User: The target is a bacterial nucleotide pyrophosphohydrolase.

Target sequence: MKVSEYQNLAARTINPELTNNELEKHALFGMVGEIGEIHSIYQKTYQGHRINPEHLKKELGDLLWFISEFCTASEWTMEEIMQMNIDKLKSRYPEGFDTDNSLHRSEEDI

Starting antibody Fv, numbered sequentially along each chain: VH: QVQLKESGPGLVAPSQSLSITCTVSGFLFIYSFINWVRQPPGKGLEWLGMINFAEYTVYNSALKSRLSISKDNSKSQVFLKMNSLHTDDTARYYCARVYKDYVNYWGQGTTLTVSS VL: DIQMTQSPASLSASVGETVTITCRASGNIDGELAWYQQKQGKSPQLLVYYASNLEDGVPSRFSGSGSGTQYSLKINSLQPEDFGSYYCQHNEDNRLTFGGGTKLEIK

Co-folded model of the target and the binder:
């Protein structure tokens, strides 16, 4: 499945009655909620639960759906957001991940 | 760059139907919120309706029985249809892009005259 | 539905004057109001969004203010290019409501 195809299919399940601004807010709240779901899965390992990979994949899919909703509300393609991030990564890591670049970037972030 | 361009018949007889096309370029049409607004000569702006990414439509309550808005994503076009035209429907018709709840781009508009 | 009452309907002013246009909503709109300028024979253009934010390229002599149901557009030190019509607008549930407009004419 192409990313553009995913975004179009995901858009069919968005509440169409919301305003452009309400869709953006709905997506932001949904992303926080899905991160909470994922956090809860890992938190339960301290209670002896095992991580179910299929459950984790489903929650990551829900997170992607909210990212897709935010892009649709902002009139962005997911591809352009992904490309912007790749361009940033290529600028910082032109030969791929390397410990010296990672350490120097971490020090700058501090 | 963003452009919206309306095209329509210019002159229509009373009781006939109107069809105006808005052709869009320079932005992601499929996710956009496109609205129709008209302005009679010397008068204010009147909202007619909207269509969004889901082909969901909302119409001005006073005109709802006569209006239809549709779109064709493959052509980047929005269509306004209005039935049972009256001389009071004489106006300049705009398509407009709403983003974050406000119109950030207007078409140049097309004039419709309803006259015998 | 929310109704927008704009006043005055027309206003005559001289270059260099300061004018204020008002818009009243029939219910609380929490600052969700825009102002548009329409010069003679042209399409409207966005001036102010969310009551007080100037659109890029709009001169700083324009300012929007207000809250709740009462909103204003102020134009300091009028210039020849400021004459035209002004409209307020609110968006409620994908329904745009415009004020009746204000014609600002040169005196």
């Amino acid at each position: 499945m192409k990313v553009s195809e995913y975004q179009n299919l995901a858009a069919r399940t968005i509440n169409p009655e919301l305003t452009n601004n309400e869709l953006e807010k709905h997506a932001l709240f949904g992303m926080v909620g899905e991160i909470g779901e994922i956090h809860s899965i890992y938190q339960k390992t301290y209670q002896g639960h095992r991580i179910n990979p299929e459950h984790l994949k489903k929650e990551l899919g829900d997170l992607l759906w909210f990212i897709s909703e935010f892009c649709t509300a902002s009139e962005w393609t997911m591809e352009e957001i992904m490309q912007m991030n790749i361009d940033k990564l290529k600028s910082r890591y032109p030969e791929g991940f390397d410990t010296d670049n990672s350490l120097h970037r971490s020090e700058e972030d501090i | 760059q963003v452009q919206l361009k309306e095209s329509g018949p210019g002159l229509v007889a009373p009781s006939q139907s109107l069809s105006i096309t808005c052709t869009v370029s320079g932005f992601l049409f499929i996710y956009s919120f496109i609205n129709w607004v008209r302005q009679p000569p010397g008068k204010g702006l009147e909202w007619l309706g909207m269509i969004n990414f889901a082909e969901y439509t909302v119409y001005n309550s006073a005109l709802k029985s006569r209006l239809s808005i549709s779109k064709d994503n493959s052509k980047s076009q929005v269509f306004l249809k209005m039935n049972s035209l009256h001389t009071d429907d004489t106006a300049r018709y705009y398509c407009a892009r709403v983003y974050k709840d406000y119109v950030n781009y207007w078409g140049q508009g097309t004039t419709l005259t309803v006259s015998s | 539905d929310i109704q927008m009452t704009q006043s005055p309907a027309s206003l005559s002013a001289s270059v260099g004057e300061t004018v204020t246009i008002t818009c009243r909503a029939s219910g609380n709109i929490d600052g969700e109001l825009a102002w548009y300028q329409q010069k003679q024979g042209k399409s409207p253009q966005l001036l102010v969004y969310y009551a007080s934010n100037l659109e890029d390229g709009v001169p700083s002599r324009f300012s929007g203010s207000g809250s709740g149901t009462q909103y204003s557009l102020k134009i300091n030190s009028l210039q020849p290019e400021d004459f035209g019509s002004y409209y307020c607008q609110h968006n409620e549930d994908n329904r745009l409501t415009f004020g009746g407009g204000t014609k600002l004419e040169i005196k």

All structures and outcomes here are computed predictions of the binding interface, not measurements.

What does heavy A to K at position 54 do?

Expert: Predicted binding stays about level. In CDR-H2, A54 only grazes target P16, whereas lysine lies against R12, I14 and P16 and hydrogen bonds to the backbone of R12 and I14. These contacts bring no clear benefit, so the starting design remains the reference.

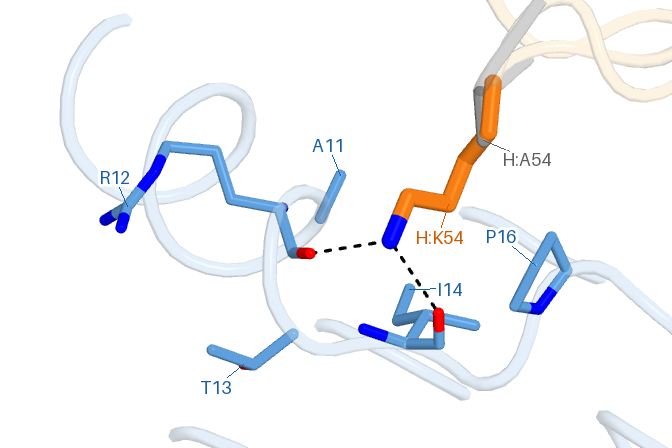
Heavy A to K at position 54 near target R12, I14 and P16, with the old side chain gray, the new one orange and target residues blue. Each close-up shows one of several predicted models, with close polar atoms joined by dashes; only those that persist from model to model count as bonds in the text.

User: And heavy S to I at position 32?

Expert: It ties with the reference in the prediction and is not kept. Isoleucine in CDR-H1 packs against target E75, which serine hardly reaches. Heavy F53 also picks up target A11, but heavy D101 loses its hydrogen bond to target T19.

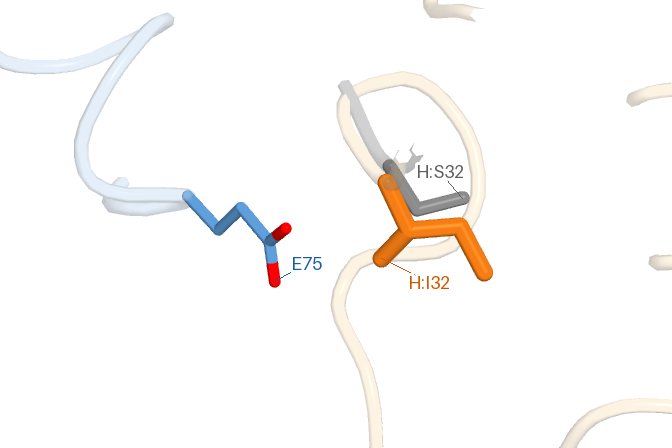
Heavy S to I at position 32, beside target E75.

User: What about heavy Y to M at position 31, Y to R at position 56 and Y to L at position 99 together?

Expert: That is a large predicted loss, with no reliable pose. Each heavy CDR gives up a tyrosine. In the reference, Y31 rests on target Q7, T72 and E75 and hydrogen bonds to N8, Y56 covers P16 and E17, and Y99 contacts S74 and E75. This round cannot show which matters most.

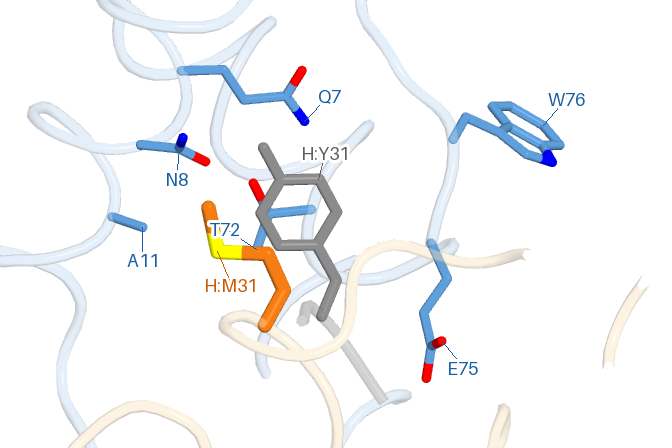
Heavy Y to M at position 31, with target Q7, N8, T72 and E75.

User: Suppose only heavy Y to S at position 31?

Expert: It is predicted to weaken binding. Serine keeps a hydroxyl but just brushes target T72 and E75, losing the packing on Q7 and the hydrogen bond to N8. The ring probably supplies both surface and reach.

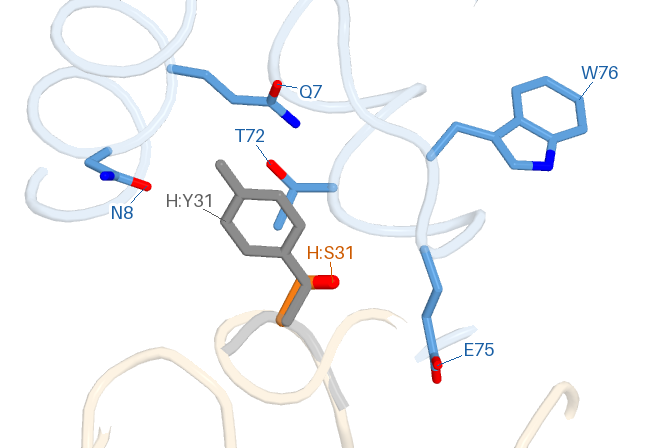
Heavy Y to S at position 31, near target Q7, N8, T72 and E75.

User: How does heavy F to D at position 53 fare?

Expert: It comes out behind in the prediction. F53 in CDR-H2 sits on target I14, L23 and T72, a largely nonpolar patch that likely suits a ring better than a charge. Aspartate makes no lasting contact, and the pose moves, pulling heavy Y31 from target Q7, N8 and E75 toward L23.

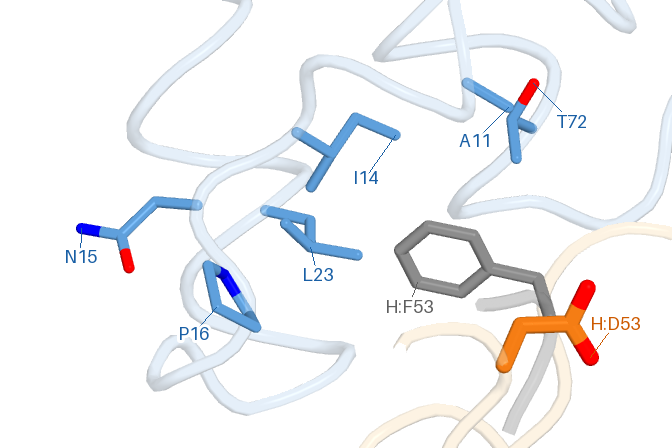
Heavy F to D at position 53, with target I14, L23 and T72.

User: And heavy Y to N at position 56?

Expert: It scores far below the reference, and the model cannot place the antibody with confidence. Y56 lies against the target loop at P16 and E17. Aromatic rings pack well on proline, and a small amide probably cannot replace that surface.

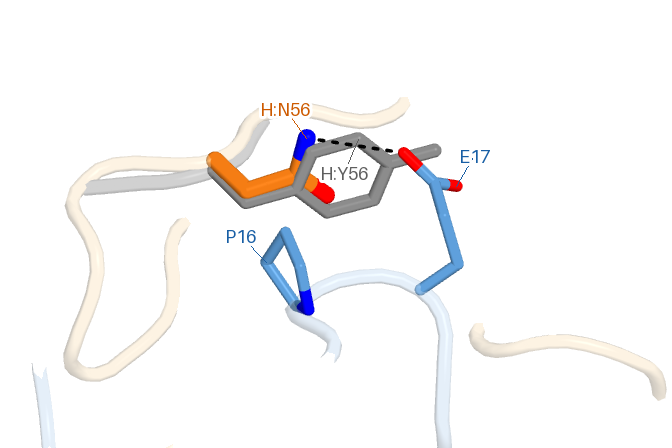
Heavy Y to N at position 56, beside target P16 and E17.

User: What if we combine heavy F to P at position 33, F to Y at position 53 and K to E at position 100?

Expert: Predicted binding weakens sharply, and no dependable pose emerges. In the reference, F33 packs against target T19, N20 and L23, while K100 in CDR-H3 forms a salt bridge with E24. Proline could distort the backbone, glutamate could repel E24, and tyrosine adds a hydroxyl near a nonpolar patch, but their effects cannot be separated.

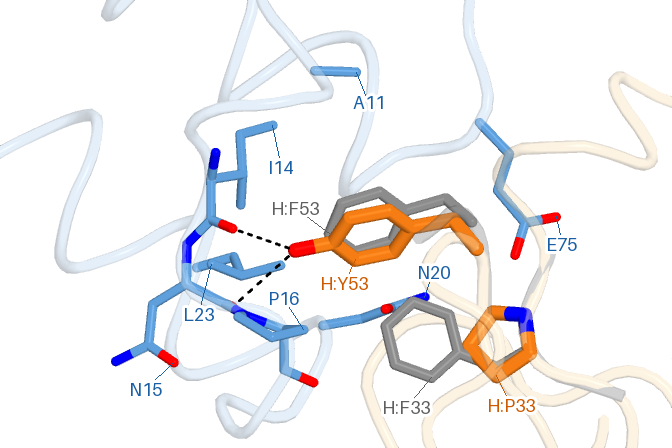
Heavy F to Y at position 53 and F to P at position 33, with target I14, N20 and L23.

User: What about heavy F to Y at position 27?

Expert: The prediction is essentially unchanged, and the reference stays. Either ring only skims target E75 from CDR-H1, so the hydroxyl adds little. Elsewhere, the hydrogen bond from heavy D101 to target T19 disappears.

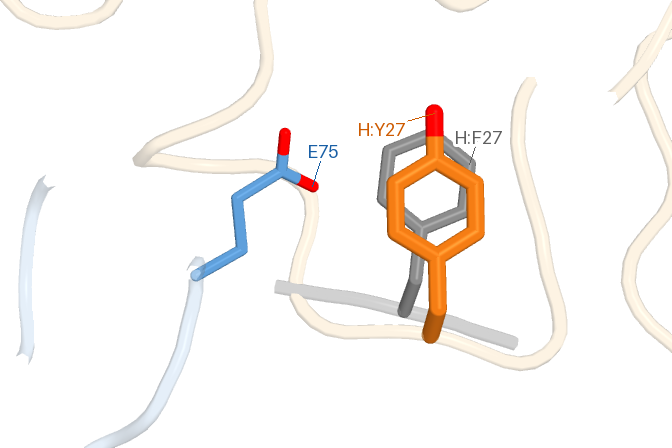
Heavy F to Y at position 27, near target E75.

User: And heavy Y to R at position 102?

Expert: It is a predicted gain and becomes the reference. Neither side chain at this CDR-H3 position holds a contact with the target. Heavy Y99 gains packing on target N20 while heavy D101 loses its bond to T19, so the contacts do not clearly explain the result.

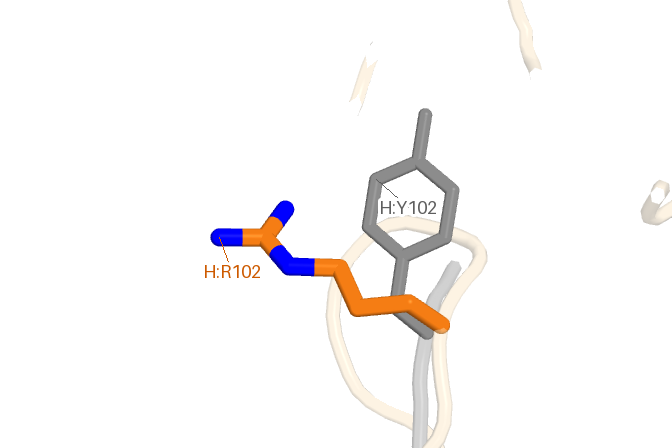
Heavy Y to R at position 102, with no target residue close enough to draw.

User: How about heavy F to S at position 33, F to M at position 53 and Y to M at position 56?

Expert: The combination falls far behind in the prediction, without a trustworthy pose. It removes the rings that cover target T19 and N20, the I14 and L23 patch, and P16 and E17. Serine and flexible methionines may fit these surfaces poorly, though no single change can be blamed.

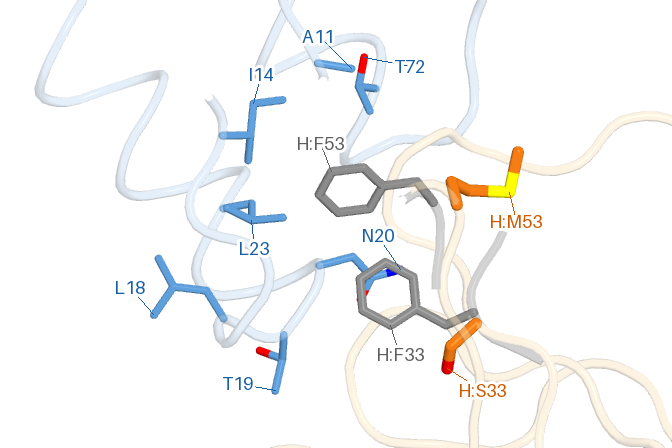
Heavy F to M at position 53 and F to S at position 33, laid onto the earlier design's pose, with target I14, T19, N20 and L23.

User: What does heavy F to L at position 33 do alone?

Expert: It is predicted to weaken binding greatly. Leucine still meets target N20 but loses T19. Heavy Y99 also loses its packing on target N20 and S74, and heavy K100 its backbone hydrogen bond to N20. Being hydrophobic seems insufficient here, and the ring may help position CDR-H3.

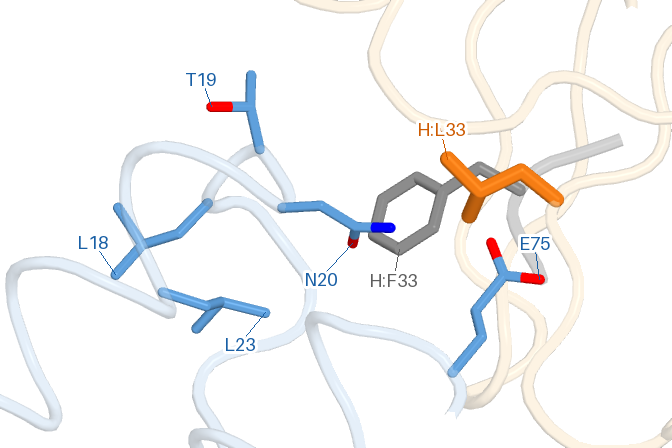
Heavy F to L at position 33, near target T19, N20 and L23.

User: And heavy R to K at position 97?

Expert: It scores above the reference and replaces it. Both side chains form a salt bridge from CDR-H3 to target E75. With lysine, heavy K100 gains a hydrogen bond to the backbone of target A73, while heavy Y99 leaves N20. The slimmer side chain may let the loop settle better.

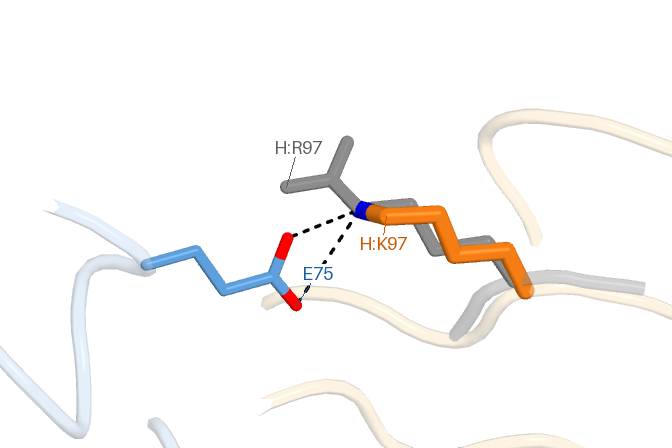
Heavy R to K at position 97, beside target E75.

User: What about heavy F to S at position 33, N to S at position 52 and Y to E at position 99?

Expert: The predicted loss is large, and the pose is uncertain. Besides removing the F33 ring, this replaces N52, which hydrogen bonds to the backbone of target P16, and puts an acid where Y99 packs against S74 and the acidic E75. Any of these could contribute.

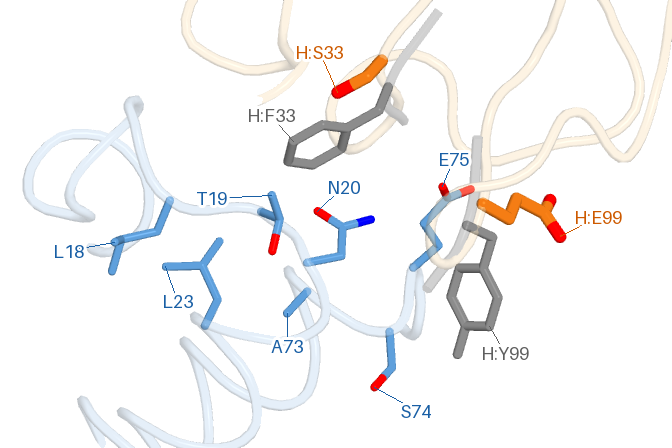
Heavy Y to E at position 99 and F to S at position 33, with target T19, N20, S74 and E75.

User: How does heavy K to S at position 100 compare?

Expert: It scores below the reference. Serine keeps the backbone hydrogen bond to target N20 and bonds to N21, but loses lysine's packing, its bond to A73 and its salt bridge with E24. New hydrogen bonds from heavy Y99 to target E24 and light Y50 to target N21 apparently do not compensate.

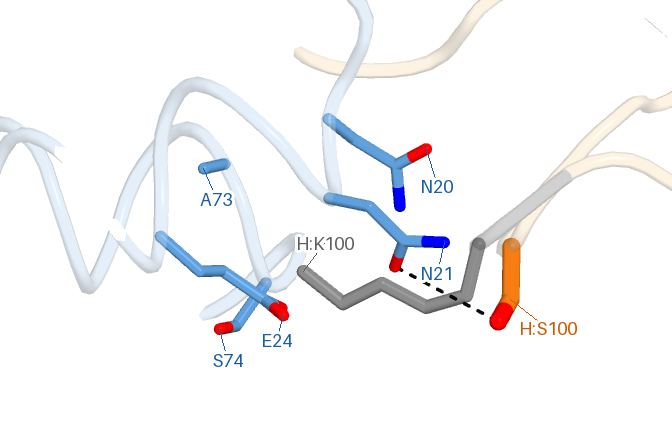
Heavy K to S at position 100, with target N20, N21, E24 and A73.

User: What if we combine heavy S to I at position 32, heavy A to K at position 54 and light N to H at position 91?

Expert: Together they are predicted to strengthen binding, giving a new reference. Heavy I32 packs against target E75, and heavy K54 hydrogen bonds to the backbone of A11, R12 and I14. Light H91 in CDR-L3 rests on target T19, which asparagine scarcely reached, although light N94 loses L18 and T19. Heavy V98 gains a backbone bond to target N20, and heavy K100 trades its bond to A73 for one to S74.

Each heavy change was neutral alone on an earlier reference, and the light change is not isolated, so the credit belongs to the set.

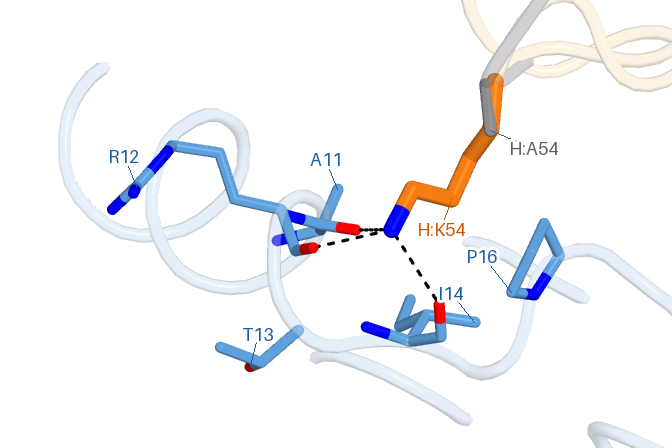
Heavy A to K at position 54, with target A11, R12, I14 and P16.

User: And heavy K to H at position 100?

Expert: That comes out behind in the prediction. Histidine keeps the backbone bond to target N20 and hydrogen bonds to E24, but the salt bridge and the bond to S74 go. Heavy D101 and light Y50 also lose contact with target N21. Histidine is mostly uncharged at neutral pH, so this and the serine result both suggest a need for lysine's charge and reach.

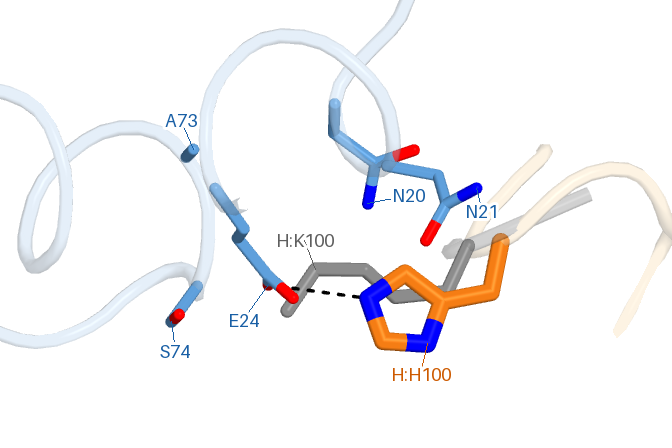
Heavy K to H at position 100, with target N20, N21, E24 and S74.

User: Which design is best overall, and what does this target want?

Expert: The best is the reference from round 15, which scores far above the start with a confidently predicted interface. It carries heavy I32, K54, K97 and R102, plus light H91.

Final sequence: VH: QVQLKESGPGLVAPSQSLSITCTVSGFLFIYIFINWVRQPPGKGLEWLGMINFKEYTVYNSALKSRLSISKDNSKSQVFLKMNSLHTDDTARYYCAKVYKDRVNYWGQGTTLTVSS VL: DIQMTQSPASLSASVGETVTITCRASGNIDGELAWYQQKQGKSPQLLVYYASNLEDGVPSRFSGSGSGTQYSLKINSLQPEDFGSYYCQHHEDNRLTFGGGTKLEIK

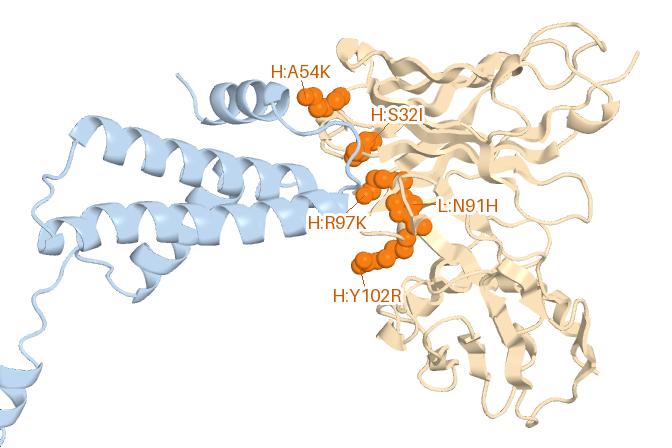
The whole final complex, with the target pale blue, the binder pale orange and side chains that differ from the start as orange spheres.

The predictions favor aromatic rings on the heavy chain: Y31 at target Q7, N8 and T72, F33 at T19 and N20, F53 on the I14 and L23 patch, and Y56 against P16 and E17. They also favor lysines at heavy 97 and 100, paired with target E75 and E24. Heavy R102 is preferred for unclear reasons, and heavy I32, heavy K54 and light H91 are supported as a group. Heavy N52 and Y99 contact the target but are never changed alone, so their importance is less certain.

The predictions argue against small polar residues at heavy 31 or 56, leucine at 33, an acid at 53, and giving up the positive charge at 100.